Researcher: The target is a cytochrome c from Nevskiaceae, and the binder is a nanobody.

Target sequence: MKKIFAIPGLAALGWLSLGWAASEFDMDLMQTVEDTAKDLVSNLSLADGPAAKANIADLDAMLAQVEDHYAQKGDAADAAAIAHDGRSLLGDIGRFVEAGDFDAANAKNSEFSKTCKSCHKVYKKS

Starting nanobody, with both chains numbered sequentially as shown: QVQLVESGGGLVQAGDSLRLACAASGITSRSYSIGWFRQAPGKEREYIARIMRIVGNTYYADSVKGRYTISRDNAKNTAYLQMNSLKPEDTANYYCAAGRGPPKYDRESSYDYWGQGTQVTVSS

Predicted structure:
Amino acid sequence: MKKIFAIPGLAALGWLSLGWAASEFDMDLMQTVEDTAKDLVSNLSLADGPAAKANIADLDAMLAQVEDHYAQKGDAADAAAIAHDGRSLLGDIGRFVEAGDFDAANAKNSEFSKTCKSCHKVYKKS
Amino acid sequence: QVQLVESGGGLVQAGDSLRLACAASGITSRSYSIGWFRQAPGKEREYIARIMRIVGNTYYADSVKGRYTISRDNAKNTAYLQMNSLKPEDTANYYCAAGRGPPKYDRESSYDYWGQGTQVTVSS
């Protein structure tokens, strides 16, 4: 930037926003993923097939954006792979829901939740 | 102050098409979805469709699948409902709504803000 101020603390404030690249990627997107994933847990527990299928479709579309983002960065191949694996798990959950097997869907959704946590651990800089 | 304004309603004949618009103001978050509901005289309000602002995903009620298309223009903060092959049974007051959070997408309780409605009348 062309503005160079003698304010040492301002540079420190700037790096705080850079330290959370995954959370800074798209705050609305990641918040919506989390909220939709929580809704999926509830809908699977209630055996609400139509609501669960809608959650799965929405999550898959959002994780596609996450996967594409990290694939394009070039140095975040593991985050892109985690997002891809999450989408594969969502496909599995969807097949169990379609079959009416909510016990298997819930079990698979536990694997999906762990996948979300794995990405946060790598790119939240915890 | 969130404001939703529907437009594009009117009187049309069976088989016609009509496009409704929902202009939203005061919504700055992309986490909102825009939904459309309708209420025919003497009936309960019925879910039609919604579109997510964040990814553009849509969900349609079975009653309108194949005839209605919901779309968005995020730059204009506007959602559209294209209604084709209209039938007299589609006569209703059409409401747009905006909501966020985890509750079911097709429930009125999932939507925090509502427009005043625009009337669509389909004659034989």

Modeller: Nobody has measured binding here; the structures and the effects of every change are computed by a structure prediction model.

Researcher: Take p.Arg50Leu/p.Tyr105Phe first. Arg50 is in CDR2 and Tyr105 in CDR3. What happens?

Modeller: This mutant is predicted to diminish binding greatly, so the starting design stays. In that design, the binder's Arg50 forms a salt bridge with the target's Asp58, while Tyr105 packs against the target's Ala51 and Ala54. With both changes, the model no longer settles on a reliable placement, so there are no new contacts to read. Leucine carries no charge and cannot replace the salt bridge, which probably contributes. Phenylalanine keeps the aromatic ring but loses the hydroxyl, and its share of the loss is unknown.

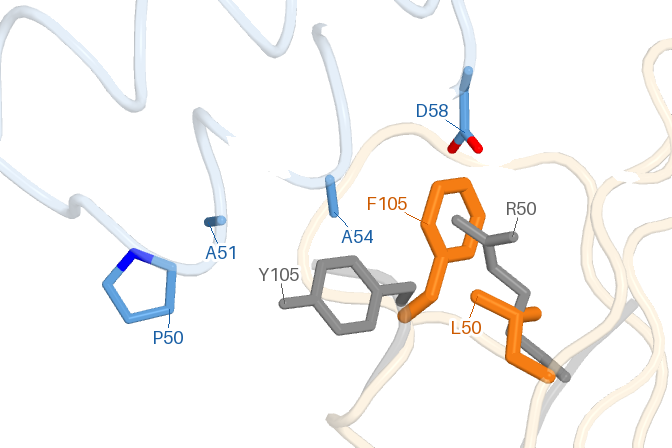
Close-up of p.Arg50Leu/p.Tyr105Phe laid onto the earlier design's pose, with the old side chains gray, the new ones orange and the target's Pro50, Ala51, Ala54 and Asp58 blue. In every panel, a dashed line is a polar contact in that particular model; the text counts only contacts that most of the models share.

Researcher: Next is p.Arg30Ser/p.Met52Ser/p.Pro103Leu, again on the starting design. That is one change in each CDR loop.

Modeller: Predicted binding is greatly reduced, and the starting design is kept. Before the changes, the binder's Arg30 makes a salt bridge with the target's Asp26, and it also packs on Asp28 and hydrogen-bonds to it through its own backbone. Met52 packs on the target's Asp58 and Met62. Pro103 has no lasting contact with the target. The mutant's position on the target is too uncertain to interpret. Serine is smaller than either residue it replaces and has neither arginine's charge nor methionine's greasy bulk, a likely handicap at both sites. The three effects cannot be separated.

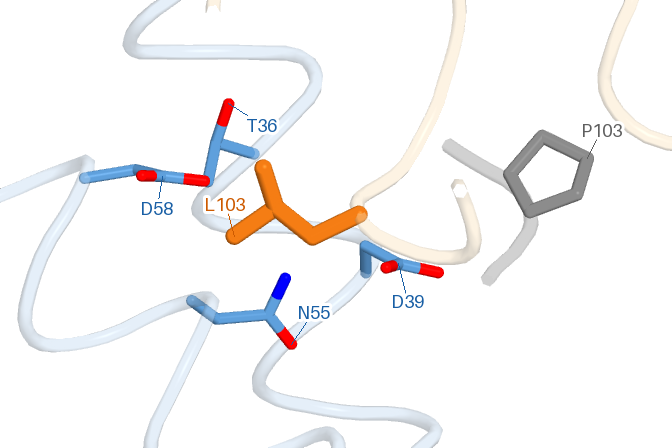
Close-up of p.Pro103Leu laid onto the earlier design's pose, with the target's Thr36, Asp39, Asn55 and Asp58.

Researcher: What about p.Arg50Leu/p.Ile54Met? Both positions are in CDR2.

Modeller: A large drop in predicted binding follows, so the best design so far is still the starting one. Arg50 again gives up its charge opposite the target's Asp58. Ile54 normally packs among the target's Asp28, Leu29 and Met62. Methionine is also hydrophobic, but it is longer and more flexible, and may fit that spot less well. The model finds no dependable pose, so this remains a guess, and the loss may come from either change or both.

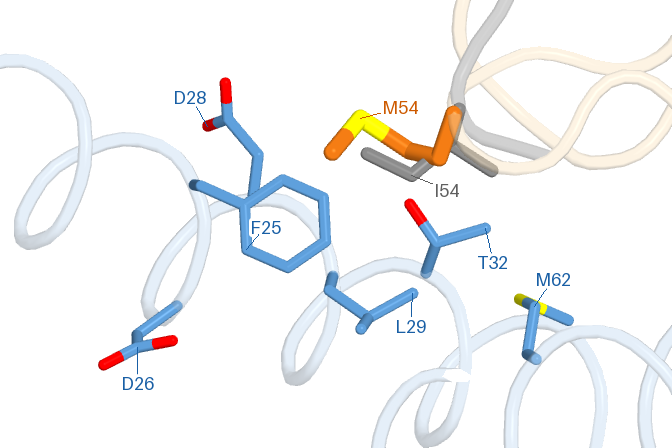
Close-up of p.Ile54Met, with the target's Phe25, Asp26, Asp28, Leu29, Thr32 and Met62.

Researcher: Now two neighbours in CDR1: p.Ser29Asn/p.Ser31Asp.

Modeller: This mutant, too, is predicted to diminish binding strongly, and it is not carried forward. In the starting design, Ser29 hydrogen-bonds to the target's Asp28, and Ser31 sits at the edge of the interface with only light contact to Asp28 and Thr32. Aspartate at position 31 places a negative charge near the target's own Asp28, so repulsion is a plausible cause. Asparagine at 29 is polar but larger than serine. The predicted placement is unreliable, so neither change can be singled out.

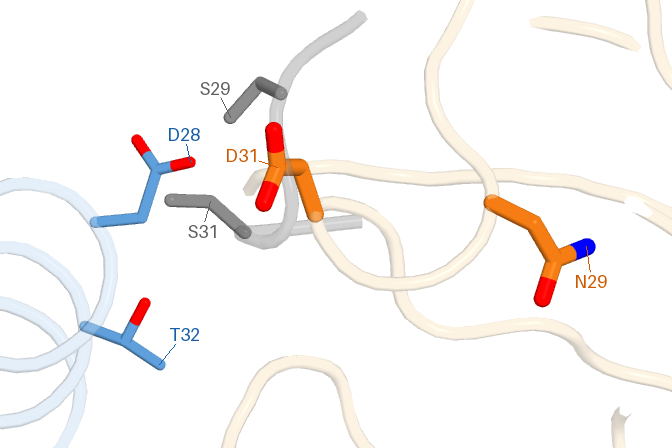
Close-up of p.Ser29Asn/p.Ser31Asp laid onto the earlier design's pose, with the target's Asp28 and Thr32.

Researcher: How does p.Arg30Glu/p.Ile54Val/p.Tyr105Trp fare? It touches all three loops.

Modeller: Predicted binding falls a long way, and the starting design remains the reference. Arg30 has been the positive partner of the target's Asp26; glutamate reverses that charge beside Asp26 and Asp28, which probably repels. Valine at 54 is a shorter hydrophobic residue than isoleucine, and tryptophan at 105 is a larger aromatic than tyrosine. No trustworthy arrangement emerges, so the contributions of these two stay open.

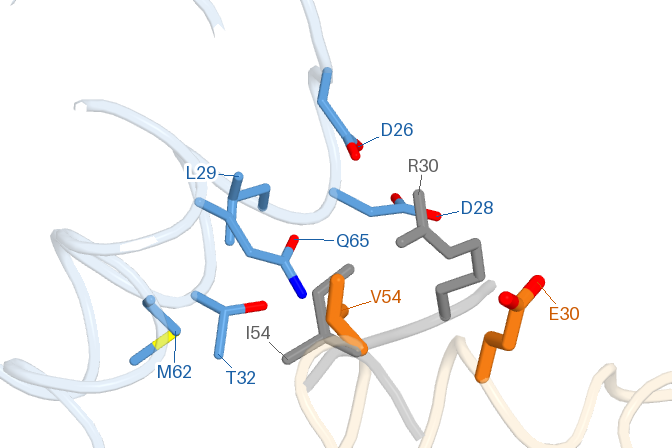
Close-up of p.Arg30Glu/p.Ile54Val laid onto the earlier design's pose, with the target's Asp26, Asp28, Leu29, Thr32, Met62 and Gln65.

Researcher: Consider p.Asn57Thr/p.Gly101Ser, with Asn57 in CDR2 and Gly101 in CDR3.

Modeller: Predicted binding is improved, and this mutant becomes the best design so far. Asn57 had hydrogen-bonded to the target's Asp58 and to the backbone of Ala57, and packed on Asp58. Thr57 keeps both contacts with Asp58 but gives up the one with Ala57. Gly101 had no steady contact, and Ser101 only grazes the target's Thr32 and Asp35. Elsewhere, the binder's Lys104 gains a hydrogen bond to the target's Asn43, while Ser29 loses its bond to Asp28. With gains and losses on both sides, the contacts do not clearly explain the improvement, nor show which change brings it.

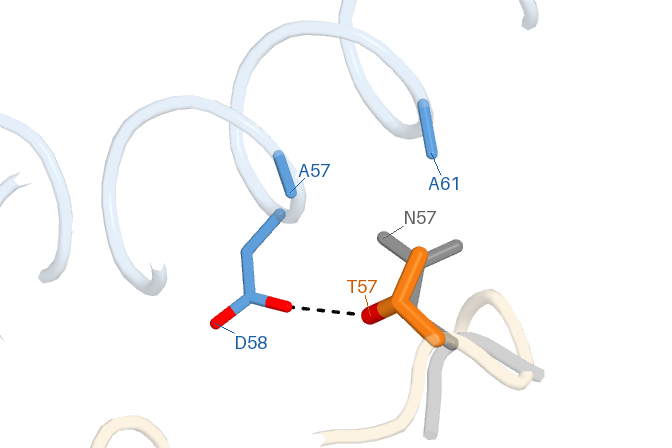
Close-up of p.Asn57Thr, with the target's Ala57, Asp58 and Ala61.

Researcher: Starting from that design, what does p.Arg30Ser/p.Thr57Asn/p.Tyr105Phe do? It puts asparagine back at 57.

Modeller: Predicted binding is reduced, though the pose stays readable; the Thr57/Ser101 design is kept. In that design Arg30 forms a salt bridge with the target's Asp28 and also reaches Phe25. Ser30 still hydrogen-bonds to Asp28, but having no charge it cannot form the salt bridge, a likely part of the loss. Asn57 keeps its hydrogen bond to Asp58 and now packs on Ala61 instead. Phe105 packs on Ala54 where Tyr105 had packed on Ala51. The binder's Ser31 and Pro102 lose their contacts with the target's Thr32 and Asp39, while Ile54 and Val55 pick up Phe25 and Gln65.

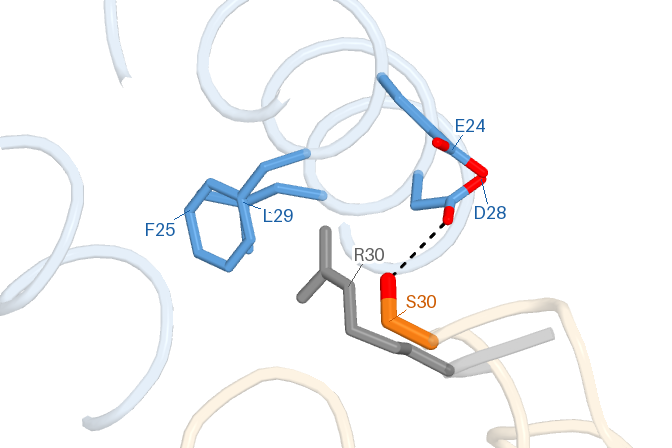
Close-up of p.Arg30Ser, with the target's Glu24, Phe25, Asp28 and Leu29.

Researcher: And p.Thr57Arg/p.Pro102Gln/p.Tyr105Ala, one change in CDR2 and two in CDR3?

Modeller: The mutant is predicted to diminish binding severely, and the best design so far does not change. Thr57 had been bonded to and packed on the target's Asp58, Pro102 had packed on Asp35, Thr36 and Asp39, and Tyr105 on Ala51. Alanine offers far less surface than tyrosine, which may weaken the packing there. Arginine's charge could in principle suit Asp58, yet it is much bulkier than threonine. The model cannot place this mutant with confidence, so the three changes must be judged together.

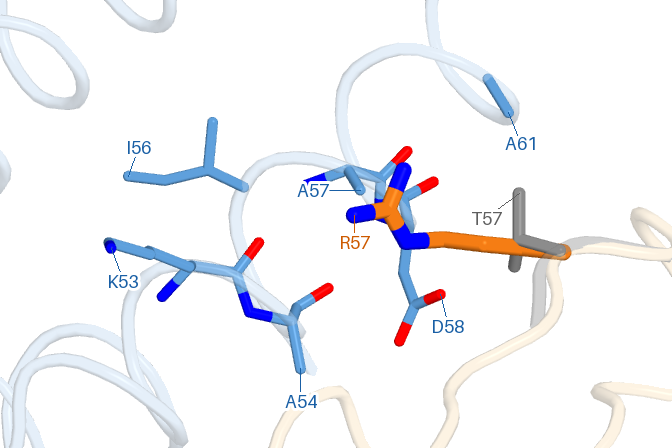
Close-up of p.Thr57Arg laid onto the earlier design's pose, with the target's Lys53, Ala54, Ile56, Ala57, Asp58 and Ala61.

Researcher: Next, p.Arg53Met/p.Tyr59Glu/p.Pro103Asn. The first two are in CDR2, the third in CDR3.

Modeller: This combination is predicted to boost binding, and it replaces the earlier design as the best so far. Only Tyr59 had a steady contact among the three, packing on the target's Ala54, and Glu59 gives it up. Met53 and Asn103 touch nothing steadily, just like the residues they replace. The binder's Tyr105 now packs on Ala54, while Ile54 loses Met62. These contacts do not account for the gain, and it belongs to the three changes jointly.

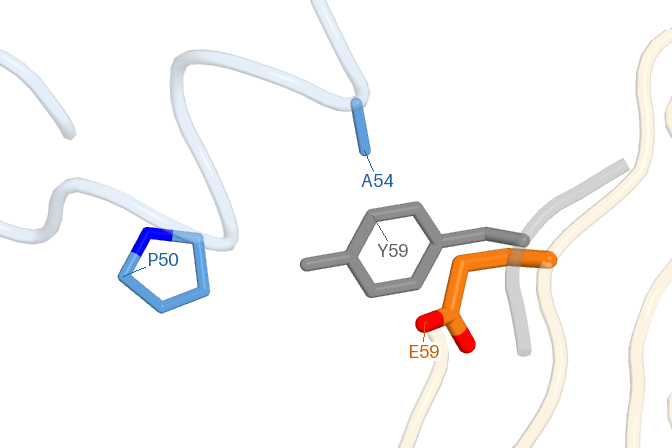
Close-up of p.Tyr59Glu, with the target's Pro50 and Ala54.

Researcher: On that new background, try p.Asn103Arg/p.Tyr105Gly, both in CDR3.

Modeller: Predicted binding is reduced, so the Met53/Glu59/Asn103 design stands. Arg103 reaches the target's Asp39 only weakly. Gly105 has no side chain to pack on Ala54 as Tyr105 did, which probably costs something. Between them, Lys104 loses its hydrogen bond to the target's Asn43. The two changes are not separated.

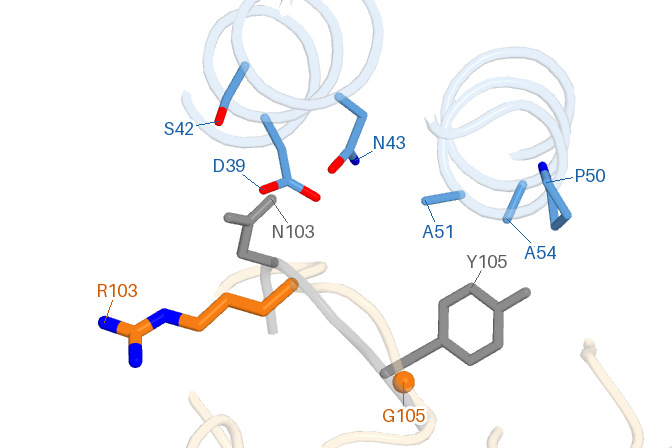
Close-up of p.Asn103Arg/p.Tyr105Gly, with the target's Asp39, Ser42, Asn43, Pro50, Ala51 and Ala54.

Researcher: What follows from p.Ser29Thr/p.Thr57His/p.Lys104Leu, which again spans all three loops?

Modeller: A large loss of predicted binding, and the mutant is set aside. His57 packs on the target's Asp58 and Ala61 but lacks the hydrogen bond Thr57 made to Asp58. Leu104 packs on Ala51; being nonpolar, its side chain cannot replace the hydrogen bond from Lys104 to Asn43, a plausible contributor. Thr29 loses the slight contact Ser29 had with Asp28. Nearby, Arg30 loses its backbone hydrogen bond and packing on Asp28, and Ser31 its bond to Thr32.

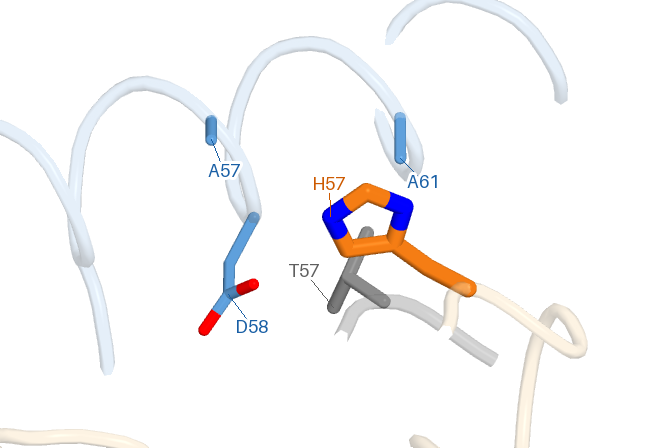
Close-up of p.Thr57His, with the target's Ala57, Asp58 and Ala61.

Researcher: Then p.Met52Asn/p.Tyr105Ile, one change in CDR2 and one in CDR3?

Modeller: Predicted binding is much reduced, leaving the best design so far in place. Met52 packs on the target's Asp58 and Met62, and Tyr105 on Ala54. Asparagine is polar and shorter than methionine, so it probably makes a poorer neighbour for Met62. Isoleucine is hydrophobic but not aromatic. The binding position becomes ill-defined, and the blame cannot be divided.

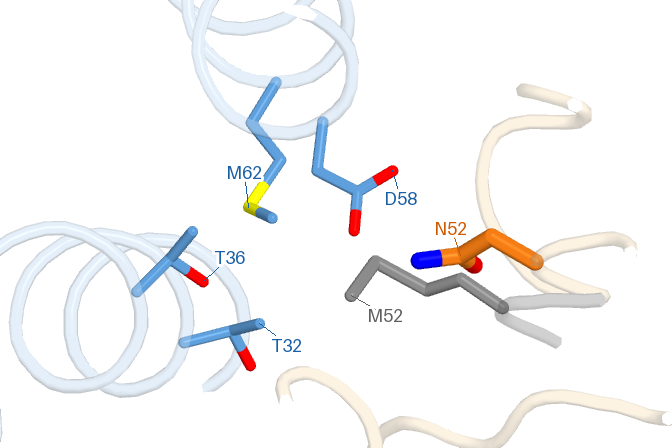
Close-up of p.Met52Asn, with the target's Thr32, Thr36, Asp58 and Met62.

Researcher: How about p.Ser29Thr/p.Arg50Phe/p.Ile54Val, with the first in CDR1 and the others in CDR2?

Modeller: It is predicted to diminish binding by a wide margin and is not kept. Phenylalanine at 50 is large but uncharged, so like leucine it cannot pair with the target's Asp58, a likely weakness. Val54 is a smaller version of the isoleucine that packs on Asp28 and Leu29, and Ser29 had only a faint contact with Asp28. The model offers no firm pose from which to weigh them.

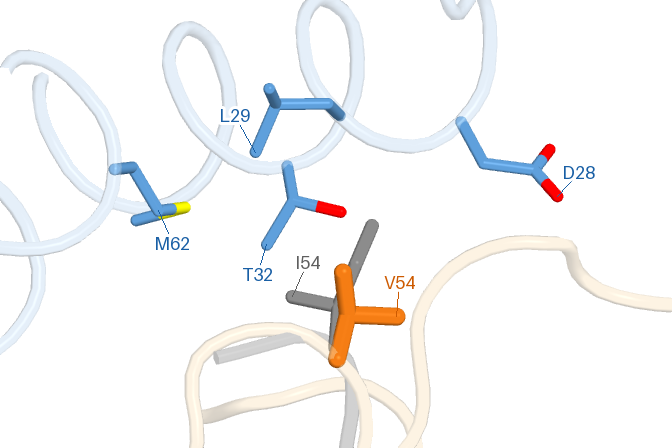
Close-up of p.Ile54Val laid onto the earlier design's pose, with the target's Asp28, Leu29, Thr32 and Met62.

Researcher: Now p.Ser31Ala/p.Arg100Leu/p.Asn103Thr, from CDR1 and CDR3.

Modeller: Predicted binding is reduced, and the whole binder shifts on the target. The best design so far is unchanged. Ser31 had hydrogen-bonded to the target's Thr32 and Arg100 had formed a salt bridge with Asp35; Ala31 and Leu100 make no steady contact. Neither new side chain can supply the lost polar interaction, which may be why the old pose is abandoned. Thr103 just brushes Asp39. In the new pose the binder's Tyr32 contacts Thr32, Thr36 and Asp58, but Arg30 loses its contacts with Asp28.

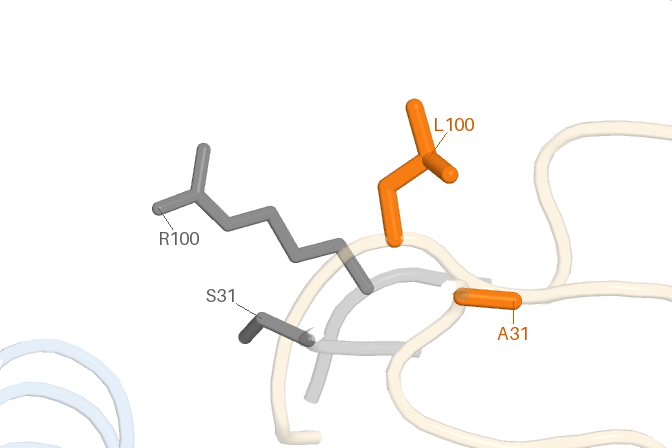
Close-up of p.Ser31Ala/p.Arg100Leu, with the old binder laid onto the new pose and no target residue close enough to be drawn.

Researcher: What of p.Arg30Ser/p.Thr57Asn/p.Asn103Ile, which revisits positions 30 and 57?

Modeller: Predicted binding declines, and the mutant is dropped. Ser30 keeps a hydrogen bond to the target's Asp28 but not the salt bridge or packing of Arg30, so lost charge is again a reasonable suspect. Asn57 still bonds to Asp58, moving its packing to Ala61. Ile103, like Asn103, has no steady contact. The binder's Ile54 gains Phe25 while Val55 loses Ala61.

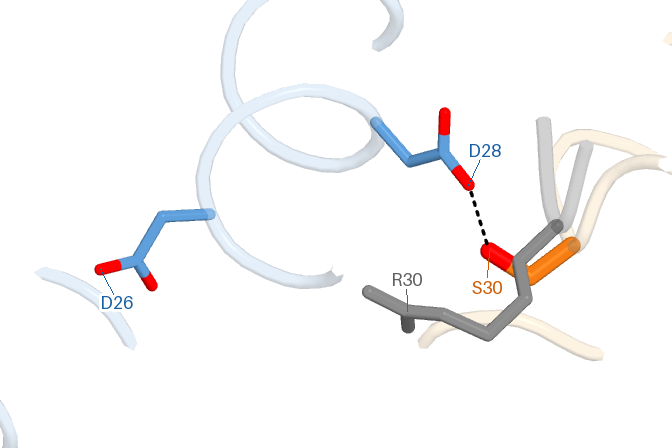
Close-up of p.Arg30Ser, with the target's Asp26 and Asp28.

Researcher: And p.Arg30Ile/p.Val55Phe, in CDR1 and CDR2?

Modeller: Predicted binding drops sharply, so the best design so far holds its place. Isoleucine cannot form the salt bridge that Arg30 makes with the target's Asp28. Val55 packs on Ala61 and Met62, where the much larger phenylalanine may be hard to fit. With no settled pose, either change could be responsible.

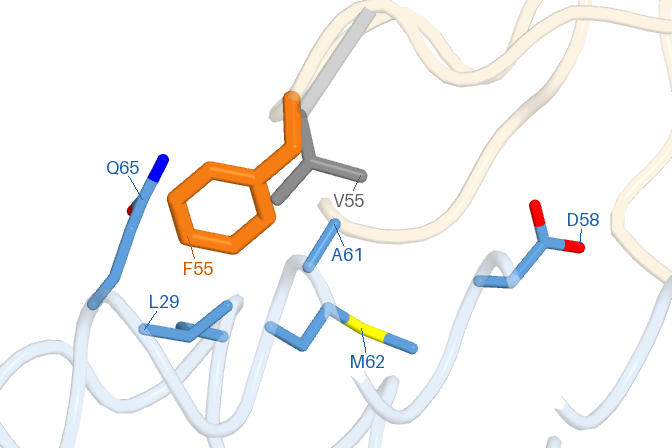
Close-up of p.Val55Phe laid onto the earlier design's pose, with the target's Leu29, Asp58, Ala61, Met62 and Gln65.

Researcher: Consider p.Ser29Pro/p.Arg30Tyr/p.Asn103Ser, two neighbours in CDR1 and one position in CDR3.

Modeller: The mutant is predicted to diminish binding greatly and is not adopted. Tyr30 only skims the target's Ala21 and Asp28; without arginine's positive charge it cannot restore the salt bridge, a probable part of the cost. Pro29 has no steady contact. Ser103 does gain a hydrogen bond to Asp39, but Ser31 loses Thr32 and Arg100 loses its salt bridge with Asp35. The new bond evidently does not offset the combined losses.

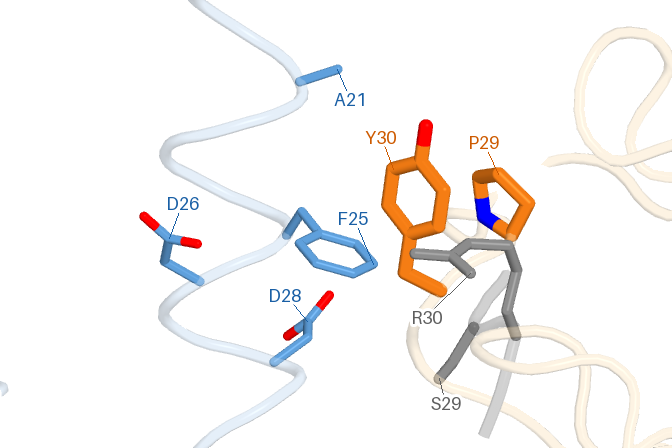
Close-up of p.Ser29Pro/p.Arg30Tyr, with the target's Ala21, Phe25, Asp26 and Asp28.

Researcher: Which design finishes as the best, and what does it say about this target?

Modeller: It is the Met53/Glu59/Asn103 mutant, which also carries Thr57 and Ser101. Its predicted binding is far better than the starting design's, and its modelled pose is confident.

Final sequence: QVQLVESGGGLVQAGDSLRLACAASGITSRSYSIGWFRQAPGKEREYIARIMMIVGTTEYADSVKGRYTISRDNAKNTAYLQMNSLKPEDTANYYCAAGRSPNKYDRESSYDYWGQGTQVTVSS

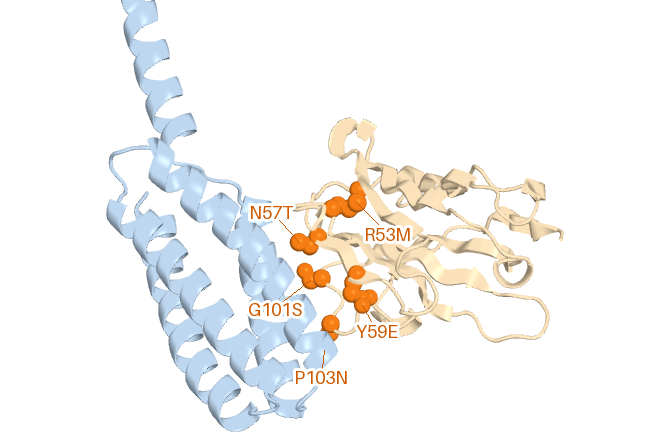
The whole final complex, with the target pale blue, the binder pale orange and the side chains that differ from the start shown as orange spheres.

Researcher: So what does this target want from a binder?

Modeller: The predictions favor positive charge facing its acidic helices. In the final model, the binder's Arg30, Arg50 and Arg100 pair with the target's Asp28, Asp58 and Asp35. Every mutant that removes one of these arginines is predicted to bind less well, though always alongside other changes. Uncharged replacements, or glutamate at 30, are best avoided.

Between those charges, the predictions favor compact hydrophobic side chains: Met52, Ile54 and Val55 against Leu29, Ala61 and Met62. Polar residues at 52, methionine or valine at 54, and phenylalanine at 55 all appear only in mutants that lose heavily. Tyr105 is worth keeping against Ala54; neither other aromatics nor smaller or aliphatic residues improve on it in the combinations tried.

Small polar contacts complete the picture: Ser31 with Thr32, Thr57 with Asp58, and Lys104 with Asn43. Threonine at 57 is favored over asparagine, arginine or histidine, but never in isolation. Position 59 can do without its contact, since glutamate there belongs to an improved design, and Asn103 is best left alone for now despite touching little. No change was tested singly, so these are preferences to check one at a time, and then by measurement.